The target was a bacterial gamma-glutamylcyclotransferase AIG2-like domain-containing protein.

Target sequence: MSEQWYFAYGSNLDAQQMGHRTVDFKEARRARLQGYRLTFNKRGNDGTGKANIVRDPSGVVWGVAYLCSSDRLERMDRYEGIPGGHYRRQQVQVRSDEGEVIEAMTYVAGDSFIDDSLIPSEGYLQGILKGAREHGLPPDYIHQIEAMGLGG

Starting minibinder sequence: SEREEKIIQYEEDIAEFRAYLALLQAKIDALEAAGNPEDEDHLAFLKDPYQETKVHLKEVIGFLKALQ

In silico complex, binder last:
């Protein structure tokens, strides 16, 4: 049974959601992805923005790397709407707190779902912030996310 | 065949989505029945994957229908 690292930076920071979608994971490690920034430009059906990452040489995205079996991540693909093109897989290198480089897959918005004019709903944003706090992501990063909700 | 394999996969995806929607609905119903103001952010957060999954289910049903 093959295993693969999955880097979560959005709603899957919530442990209950992650557990329901994958049934289990073998390990979770706080990690950062350099060269990207968090945005909310993935178009939701409700007209609100959902989490995405875009290249930004000065940016950092914090999240959690989950070690999952490949069949569990195939389930996650369905929840991320891969058949409908909502998100697509992308390989990234993330760095743990100990400095280890982890080769991981993550999800990025499909091209037809990008809309830079959107803002996240309050409930969605608060769920991400809750997950970020529970994993102990850096306070300055959490403040940046909070400010993104106020920019709308 | 590829077509038959894809049909089976979509049928499995549909069943899984329906099970997940039922799980989310039960959690939403319980929180709404309890009526605690402290649960408002949690309730709003659960409604997001609920609505997303409904959209994905509808899309996969359409894909399956197109193969038949």
């Amino acid at each position: 049974m093959s295993e693969q690292w999955y880097f979560a930076y959005g709603s899957n920071l919530d442990a209950q959601q992650m557990g329901h979608r994958t049934v289990d994971f073998k390990e979770a490690r706080r990690a950062r992805l350099q060269g990207y920034r968090l945005t909310f430009n993935k178009r939701g059906n409700d007209g609100t923005g959902k989490a995405n990452i875009v290249r930004d040489p000065s940016g950092v995205v914090w999240g959690v790397a989950y070690l999952c079996s490949s069949d569990r991540l195939e389930r996650m693909d369905r929840y991320e709407g891969i058949p409908g093109g909502h998100y697509r897989r992308q390989q990234v290198q993330v760095r743990s707190d100990e400095g280890e480089v982890i080769e991981a897959m993550t999800y990025v918005a499909g091209d037809s779902f990008i809309d830079d004019s959107l803002i996240p709903s309050e409930g969605y944003l608060q769920g991400i912030l809750k997950g970020a706090r529970e994993h102990g992501l850096p306070p300055d990063y959490i403040h940046q996310i909070e400010a993104m909700g106020l920019g709308g | 065949s590829e077509r038959e394999e894809k049909i089976i996969q979509y049928e499995e995806d549909i069943a899984e989505f329906r099970a997940y929607l039922a799980l989310l609905q039960a959690k939403i119903d319980a929180l709404e029945a309890a009526g605690n103001p402290e649960d408002e952010d949690h309730l709003a957060f659960l409604k997001d994957p609920y609505q997303e999954t409904k959209v994905h289910l509808k899309e996969v049903i359409g894909f399956l229908k197109a193969l038949q």

All structures and binding outcomes reported here were computed rather than measured.

In the first step, the binder was modified through Ala44→Gly, and its predicted affinity for the target held steady. Ala44, in helix 2, only grazed target Gly123, and glycine did the same, suggesting that the methyl group contributed little. A salt bridge appeared between binder Glu52 and target Lys42 without shifting the outcome. The starting design remained the parent, the best design so far and the basis for further changes.

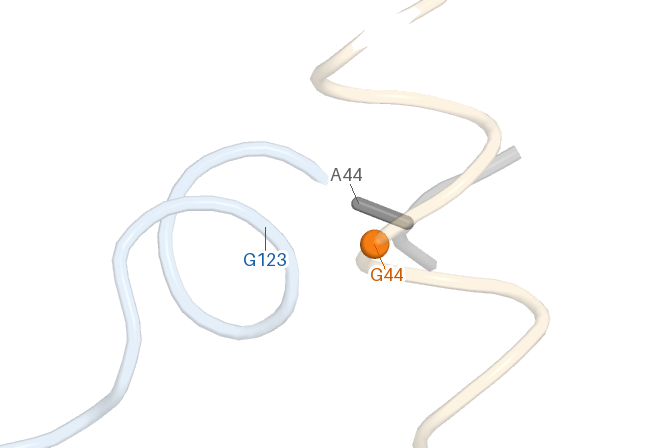
Ala44→Gly beside target Gly123, with the old side chain in gray, the new one in orange and target residues in blue. Dashes in these pictures mark polar contacts in a single prediction; the text counts only contacts that most of the models share.

The Gln51→Gly variant was assessed next, and its predicted binding was stronger than that of the parent. Neither glutamine nor glycine at this helix 2 position made a stable contact with the target, so the contacts did not explain the gain. The variant became the parent.

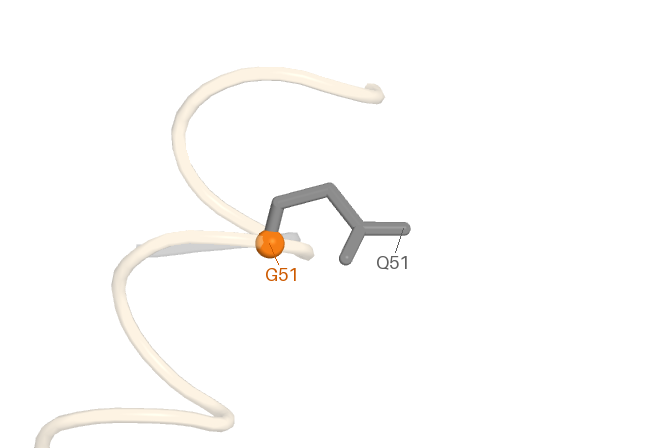
Gln51→Gly, with no target residue near enough to be drawn.

With Gly51→Leu and Glu59→Asn, both in helix 2, computed binding came out far weaker than for the parent. Leu51 rested against target Asn45 and Asp46, but Asn59 lost the hydrogen bond that glutamate had made to target His86, perhaps because it was too short. Among other shifts, binder Tyr20 lost its hold on target Arg21, and binder His42 its hydrogen bond to target Gln16. The loss could not be assigned to either change alone, and both were discarded.

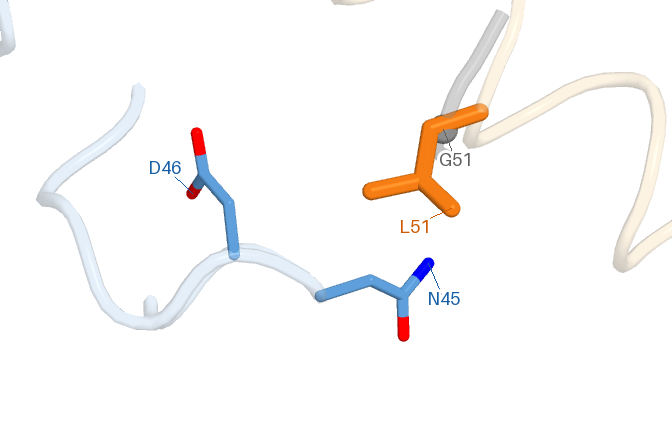
Gly51→Leu with target Asn45 and Asp46.

The modelled interaction of the Val55→Arg variant lost strength against the parent. Both side chains lay against target Asn45 from helix 2, so the larger, charged residue found no new partner. In helix 1, Tyr20 lost its contacts with target Arg21, and Lys27 its contact with target His20. Arginine may therefore have disturbed the seating of the binder as a whole, and valine was retained.

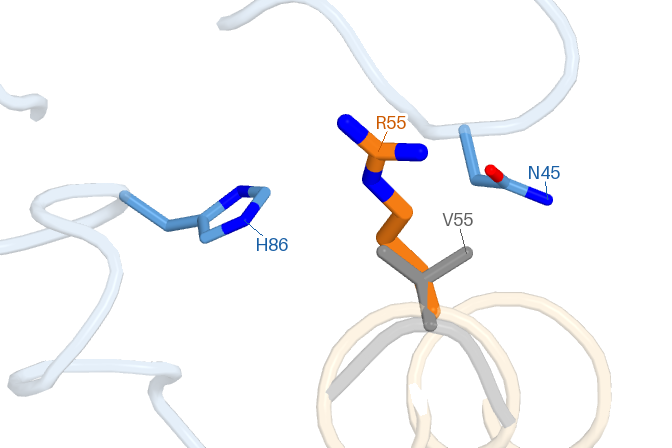
Val55→Arg with target Asn45 and His86.

Leu23→Lys in helix 1 was predicted to lower affinity for the target. Leucine had packed against target His20; lysine kept that contact and added a hydrogen bond to the same residue's backbone. The added bond may not have repaid the cost of placing a flexible, charged side chain where a nonpolar one had covered the histidine. The parent was kept.

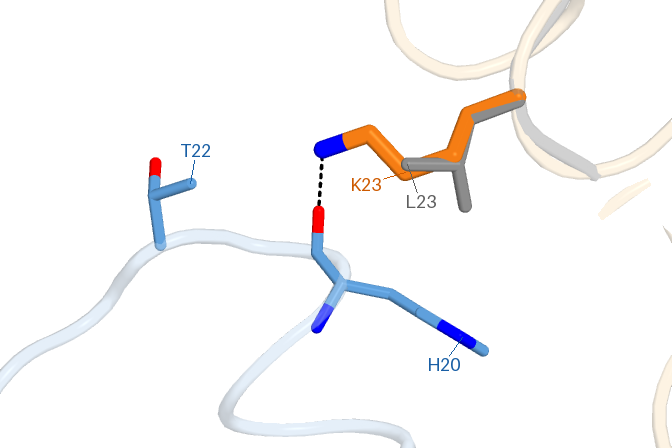
Leu23→Lys with target His20 and Thr22.

The binder was next modified through Leu24→Tyr and Ala44→Glu, and its predicted affinity fell. In helix 1, Tyr24 turned a marginal contact with target His20 into packing and a hydrogen bond, while in helix 2, Glu44 sat more closely against target Gly123 than alanine had. Binder His42 lost its hydrogen bond to target Gln16, but the contacts otherwise grew and gave no clear reason for the decline. Neither change was carried forward.

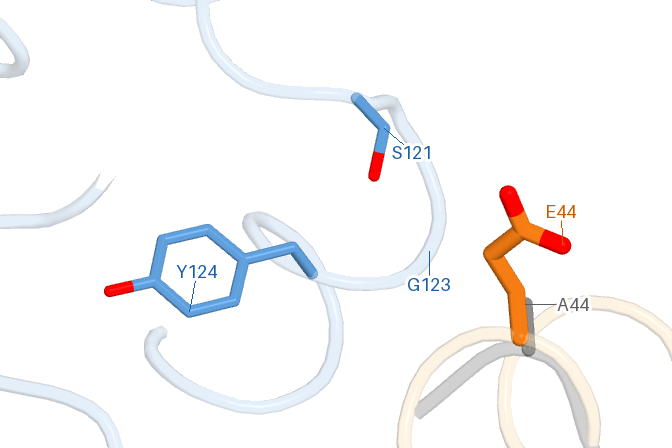
Ala44→Glu with target Ser121, Gly123 and Tyr124.

The following step assessed Asp41→Tyr together with Phe63→Trp, and predicted binding was stronger than that of the parent. Asp41, early in helix 2, had touched target Gln126; tyrosine kept this contact and also reached target Glu122, packing against it and forming a hydrogen bond. Toward the other end of the helix, Trp63 covered target Pro83 and Gly84 as phenylalanine had. A neutral hydrogen-bond donor plausibly suited Glu122 better than an acid did, although neither change was tested alone. Both entered the parent.

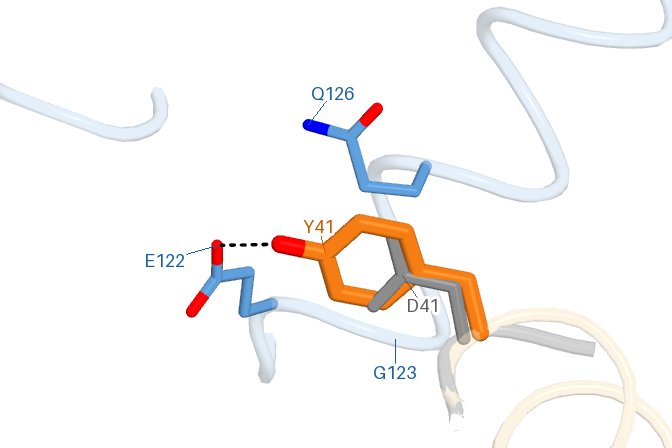
Asp41→Tyr with target Glu122, Gly123 and Gln126.

With Tyr20→Gln, computed binding came out far weaker than for the parent. This helix 1 tyrosine had nestled against target His20, Arg21 and Tyr79 and formed a hydrogen bond to Arg21. Glutamine still touched Tyr79 and bonded to the backbone of His20, but it no longer engaged Arg21. The site appeared to need the broad surface of the ring, which a slender polar side chain could not supply. Tyrosine was retained.

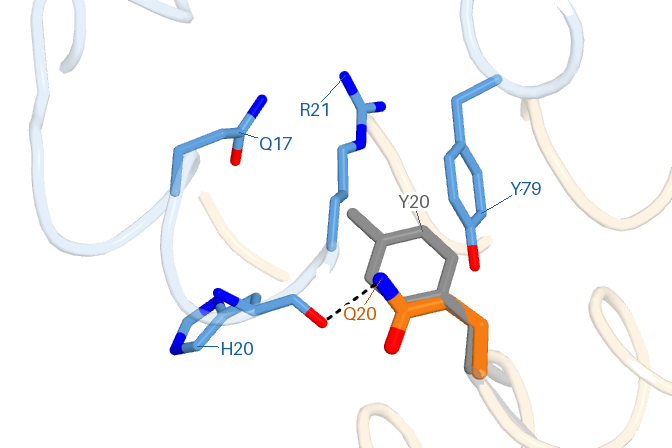
Tyr20→Gln with target Gln17, His20, Arg21 and Tyr79.

Lys27→Ile in helix 1 was predicted to leave affinity essentially intact. Isoleucine leaned on target His20 just as lysine had, which suggested that this contact relied on the hydrocarbon part of the side chain more than on its charge. The hydrogen bond from binder His42 to target Gln16 disappeared without evident net cost. The change was not adopted.

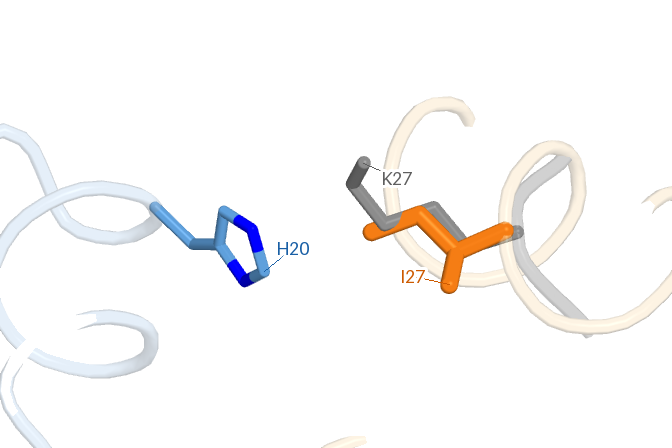
Lys27→Ile with target His20.

When the binder was modified through Tyr20→Val and Glu59→Tyr, its predicted affinity fell sharply. The variant could not be placed reliably on the target, so its contacts were unknown. The changes removed both the helix 1 ring that had met target His20, Arg21 and Tyr79 and the helix 2 carboxylate that had bonded to target His86. Either loss could have contributed, and the parent was kept.

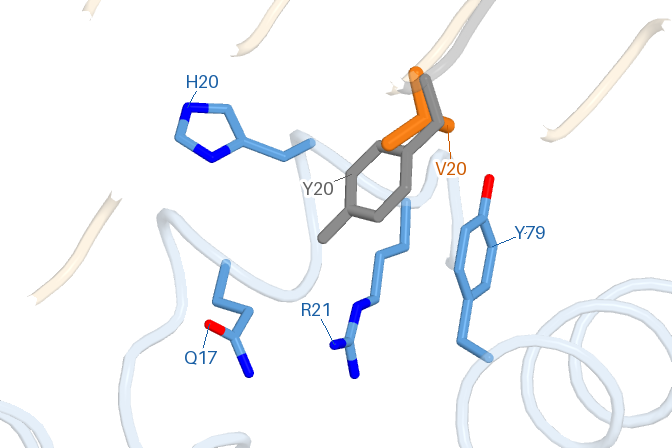
Tyr20→Val with target Gln17, His20, Arg21 and Tyr79.

The variant carrying Glu16→Leu and Leu46→Asn was then assessed, and its predicted binding was on par with that of the parent. In helix 1, Glu16 had formed a salt bridge with target Arg75 and a hydrogen bond to target Tyr79. Leucine gave up those polar links but lay against both residues and target Arg78, so nonpolar contact may have stood in for them. Position 46, in helix 2, only brushed target His20 before and after. The pair was not carried forward.

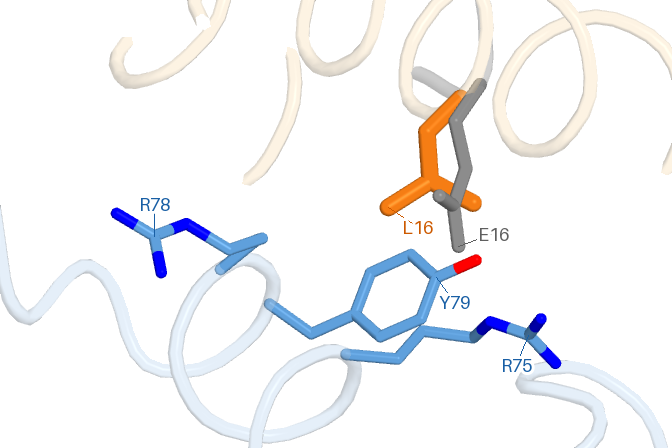
Glu16→Leu with target Arg75, Arg78 and Tyr79.

With Asp48→Lys, computed binding came out far weaker than for the parent. Asp48, in helix 2, had formed a salt bridge with target Lys50 and touched target Tyr124, while lying near the like charge of target Asp46. No dependable bound arrangement emerged for the variant. Reversing the charge probably replaced attraction to Lys50 with repulsion, outweighing any benefit near Asp46, and the change was rejected.

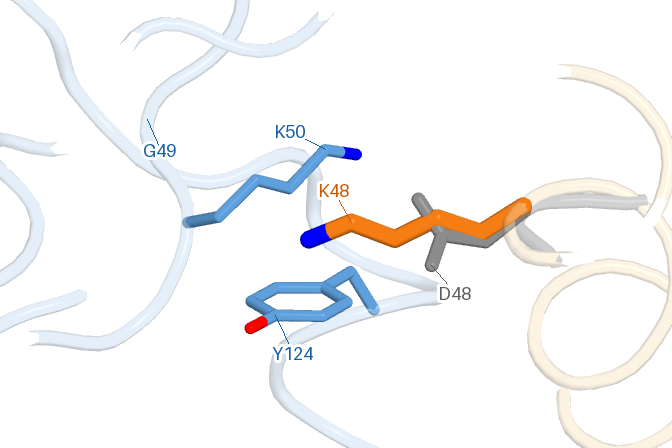
Asp48→Lys laid onto the parent's pose, with target Gly49, Lys50 and Tyr124.

The modelled interaction of the variant with Leu46→Asn alone lost much of its strength against the parent. The faint contact of position 46 with target His20 vanished, as did the packing of binder Tyr20 on target Arg21, that of binder Lys27 on target His20, and the bond from binder His42 to target Gln16. Leucine may have supported these residues from within the binder. Because the same change had been tolerated alongside Glu16→Leu, Leu16 appeared to have compensated for it. Leu46 was retained.

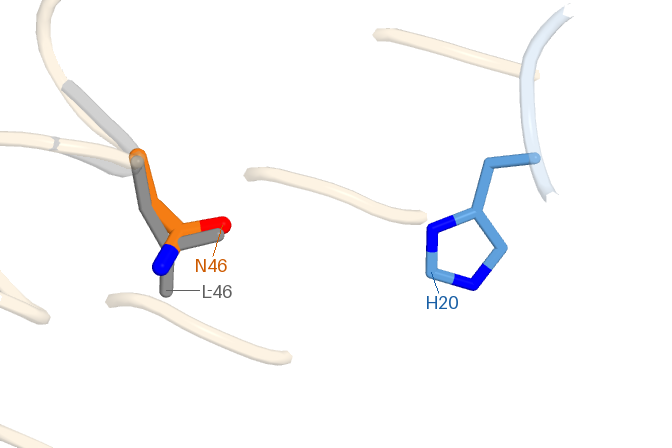
Leu46→Asn with target His20.

Glu59→Phe in helix 2 was predicted to lower affinity greatly. Glutamate had both touched target His86 and formed a hydrogen bond to it, whereas phenylalanine, which has no polar group, made no lasting target contact. Binder His42 also lost its bond to target Gln16. Taken with the paired changes that had placed asparagine or tyrosine here, this suggested that His86 favored a long, acidic partner. The parent was unchanged.

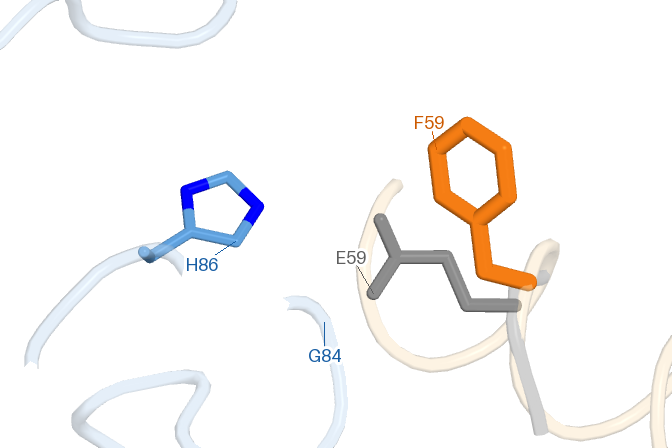
Glu59→Phe with target Gly84 and His86.

The binder was then modified through Leu43→Ile and Asp48→Ser, both in helix 2, and its predicted affinity rose. Position 43 made no consistent target contact in either form. Ser48 replaced the salt bridge to target Lys50 with a hydrogen bond and gave up the contact with target Tyr124, but it also removed a negative charge from beside target Asp46. Binder Glu52 additionally settled against target Gly44. Keeping a link to Lys50 without the repulsion was a plausible source of the gain, though an effect of Ile43 could not be excluded. This variant became the parent.

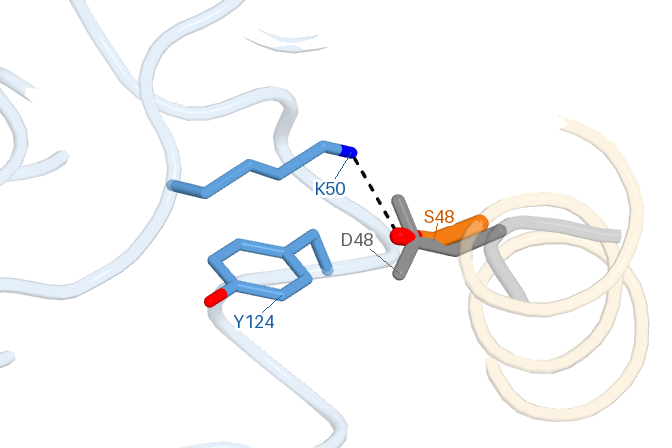
Asp48→Ser with target Lys50 and Tyr124.

The next step assessed Leu23→Glu with Gly51→Gln, and predicted binding was far weaker than that of the parent. Glu23 kept leucine's contact with target His20 and added a hydrogen bond, while position 51 only skimmed target Asn45 in either form. Binder Tyr20, Lys27 and His42 lost contacts with target Arg21, His20 and Gln16, respectively. Both changes may have contributed, since one again put a charge at position 23 and the other undid an earlier gain. Neither was kept.

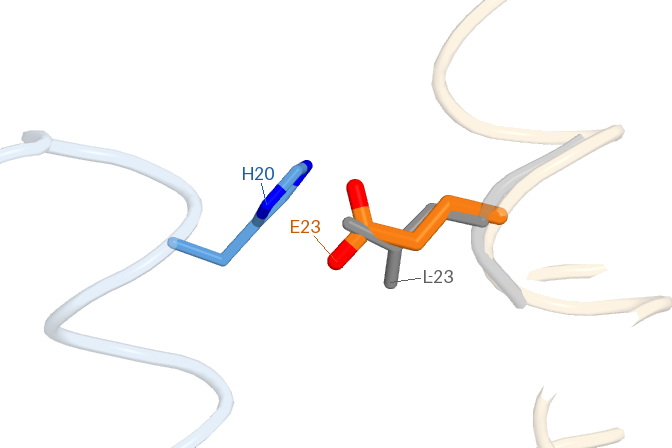
Leu23→Glu with target His20.

With His42→Lys in helix 2, computed binding came out weaker than for the parent. Histidine had formed a hydrogen bond to target Gln16, and the more flexible lysine found no stable partner on the target. That bond had also disappeared in steps with no net cost, so its loss was probably only part of the explanation. Histidine was retained.

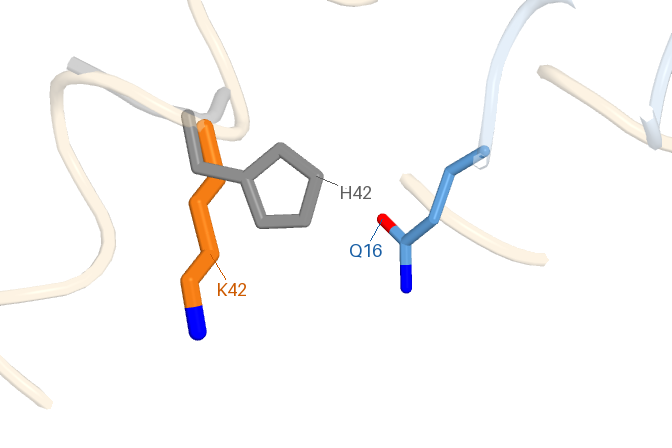
His42→Lys with target Gln16.

The best design overall carried Asp41→Tyr, Leu43→Ile, Asp48→Ser, Gln51→Gly and Phe63→Trp. Its predicted binding was far stronger than that of the starting design, and its interface was modelled with confidence.

Final sequence: SEREEKIIQYEEDIAEFRAYLALLQAKIDALEAAGNPEDEYHIAFLKSPYGETKVHLKEVIGWLKALQ

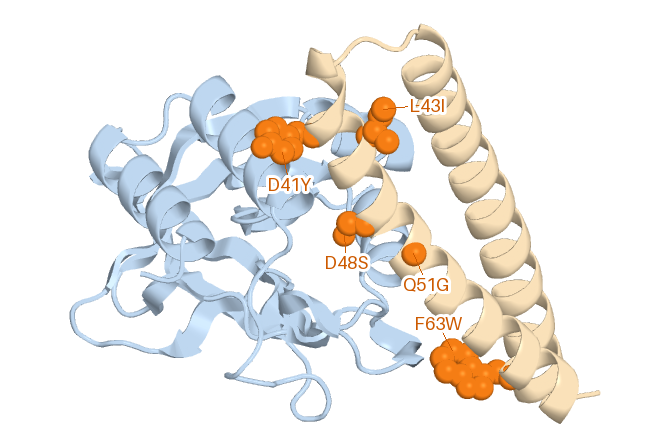
The whole final complex, with the target in pale blue, the binder in pale orange and the side chains that differ from the start as orange spheres.

Taken together, the predictions favored a binder that engaged this target with two helices. On helix 1, they favored tyrosine at position 20 against target His20, Arg21 and Tyr79, and nonpolar leucine at 23 beside target His20, with either lysine or isoleucine at 27. Binder Asp13 and Glu16 paired with target Arg78 and Arg75, respectively, and binder Phe17 covered target Arg78 and Tyr79, although positions 13 and 17 were never varied.

On helix 2, the predictions favored glutamate at 59 for target His86, histidine at 42 for target Gln16, valine at 55 beside target Asn45, leucine at 46 and glycine at 51. Paired changes supported, less directly, a small neutral polar residue at 48 for target Lys50, tyrosine at 41 for target Glu122 and Gln126, and tryptophan at 63 over target Pro83 and Gly84. Binder Phe45, Glu52 and His56 also lined the interface but were untested. The changes to avoid were a smaller residue at 20, a charge at 23, lysine at 42 or 48, arginine at 55, asparagine at 46 on its own, and loss of the acid at 59. Added hydrogen bonds to target His20 never came with better predicted binding.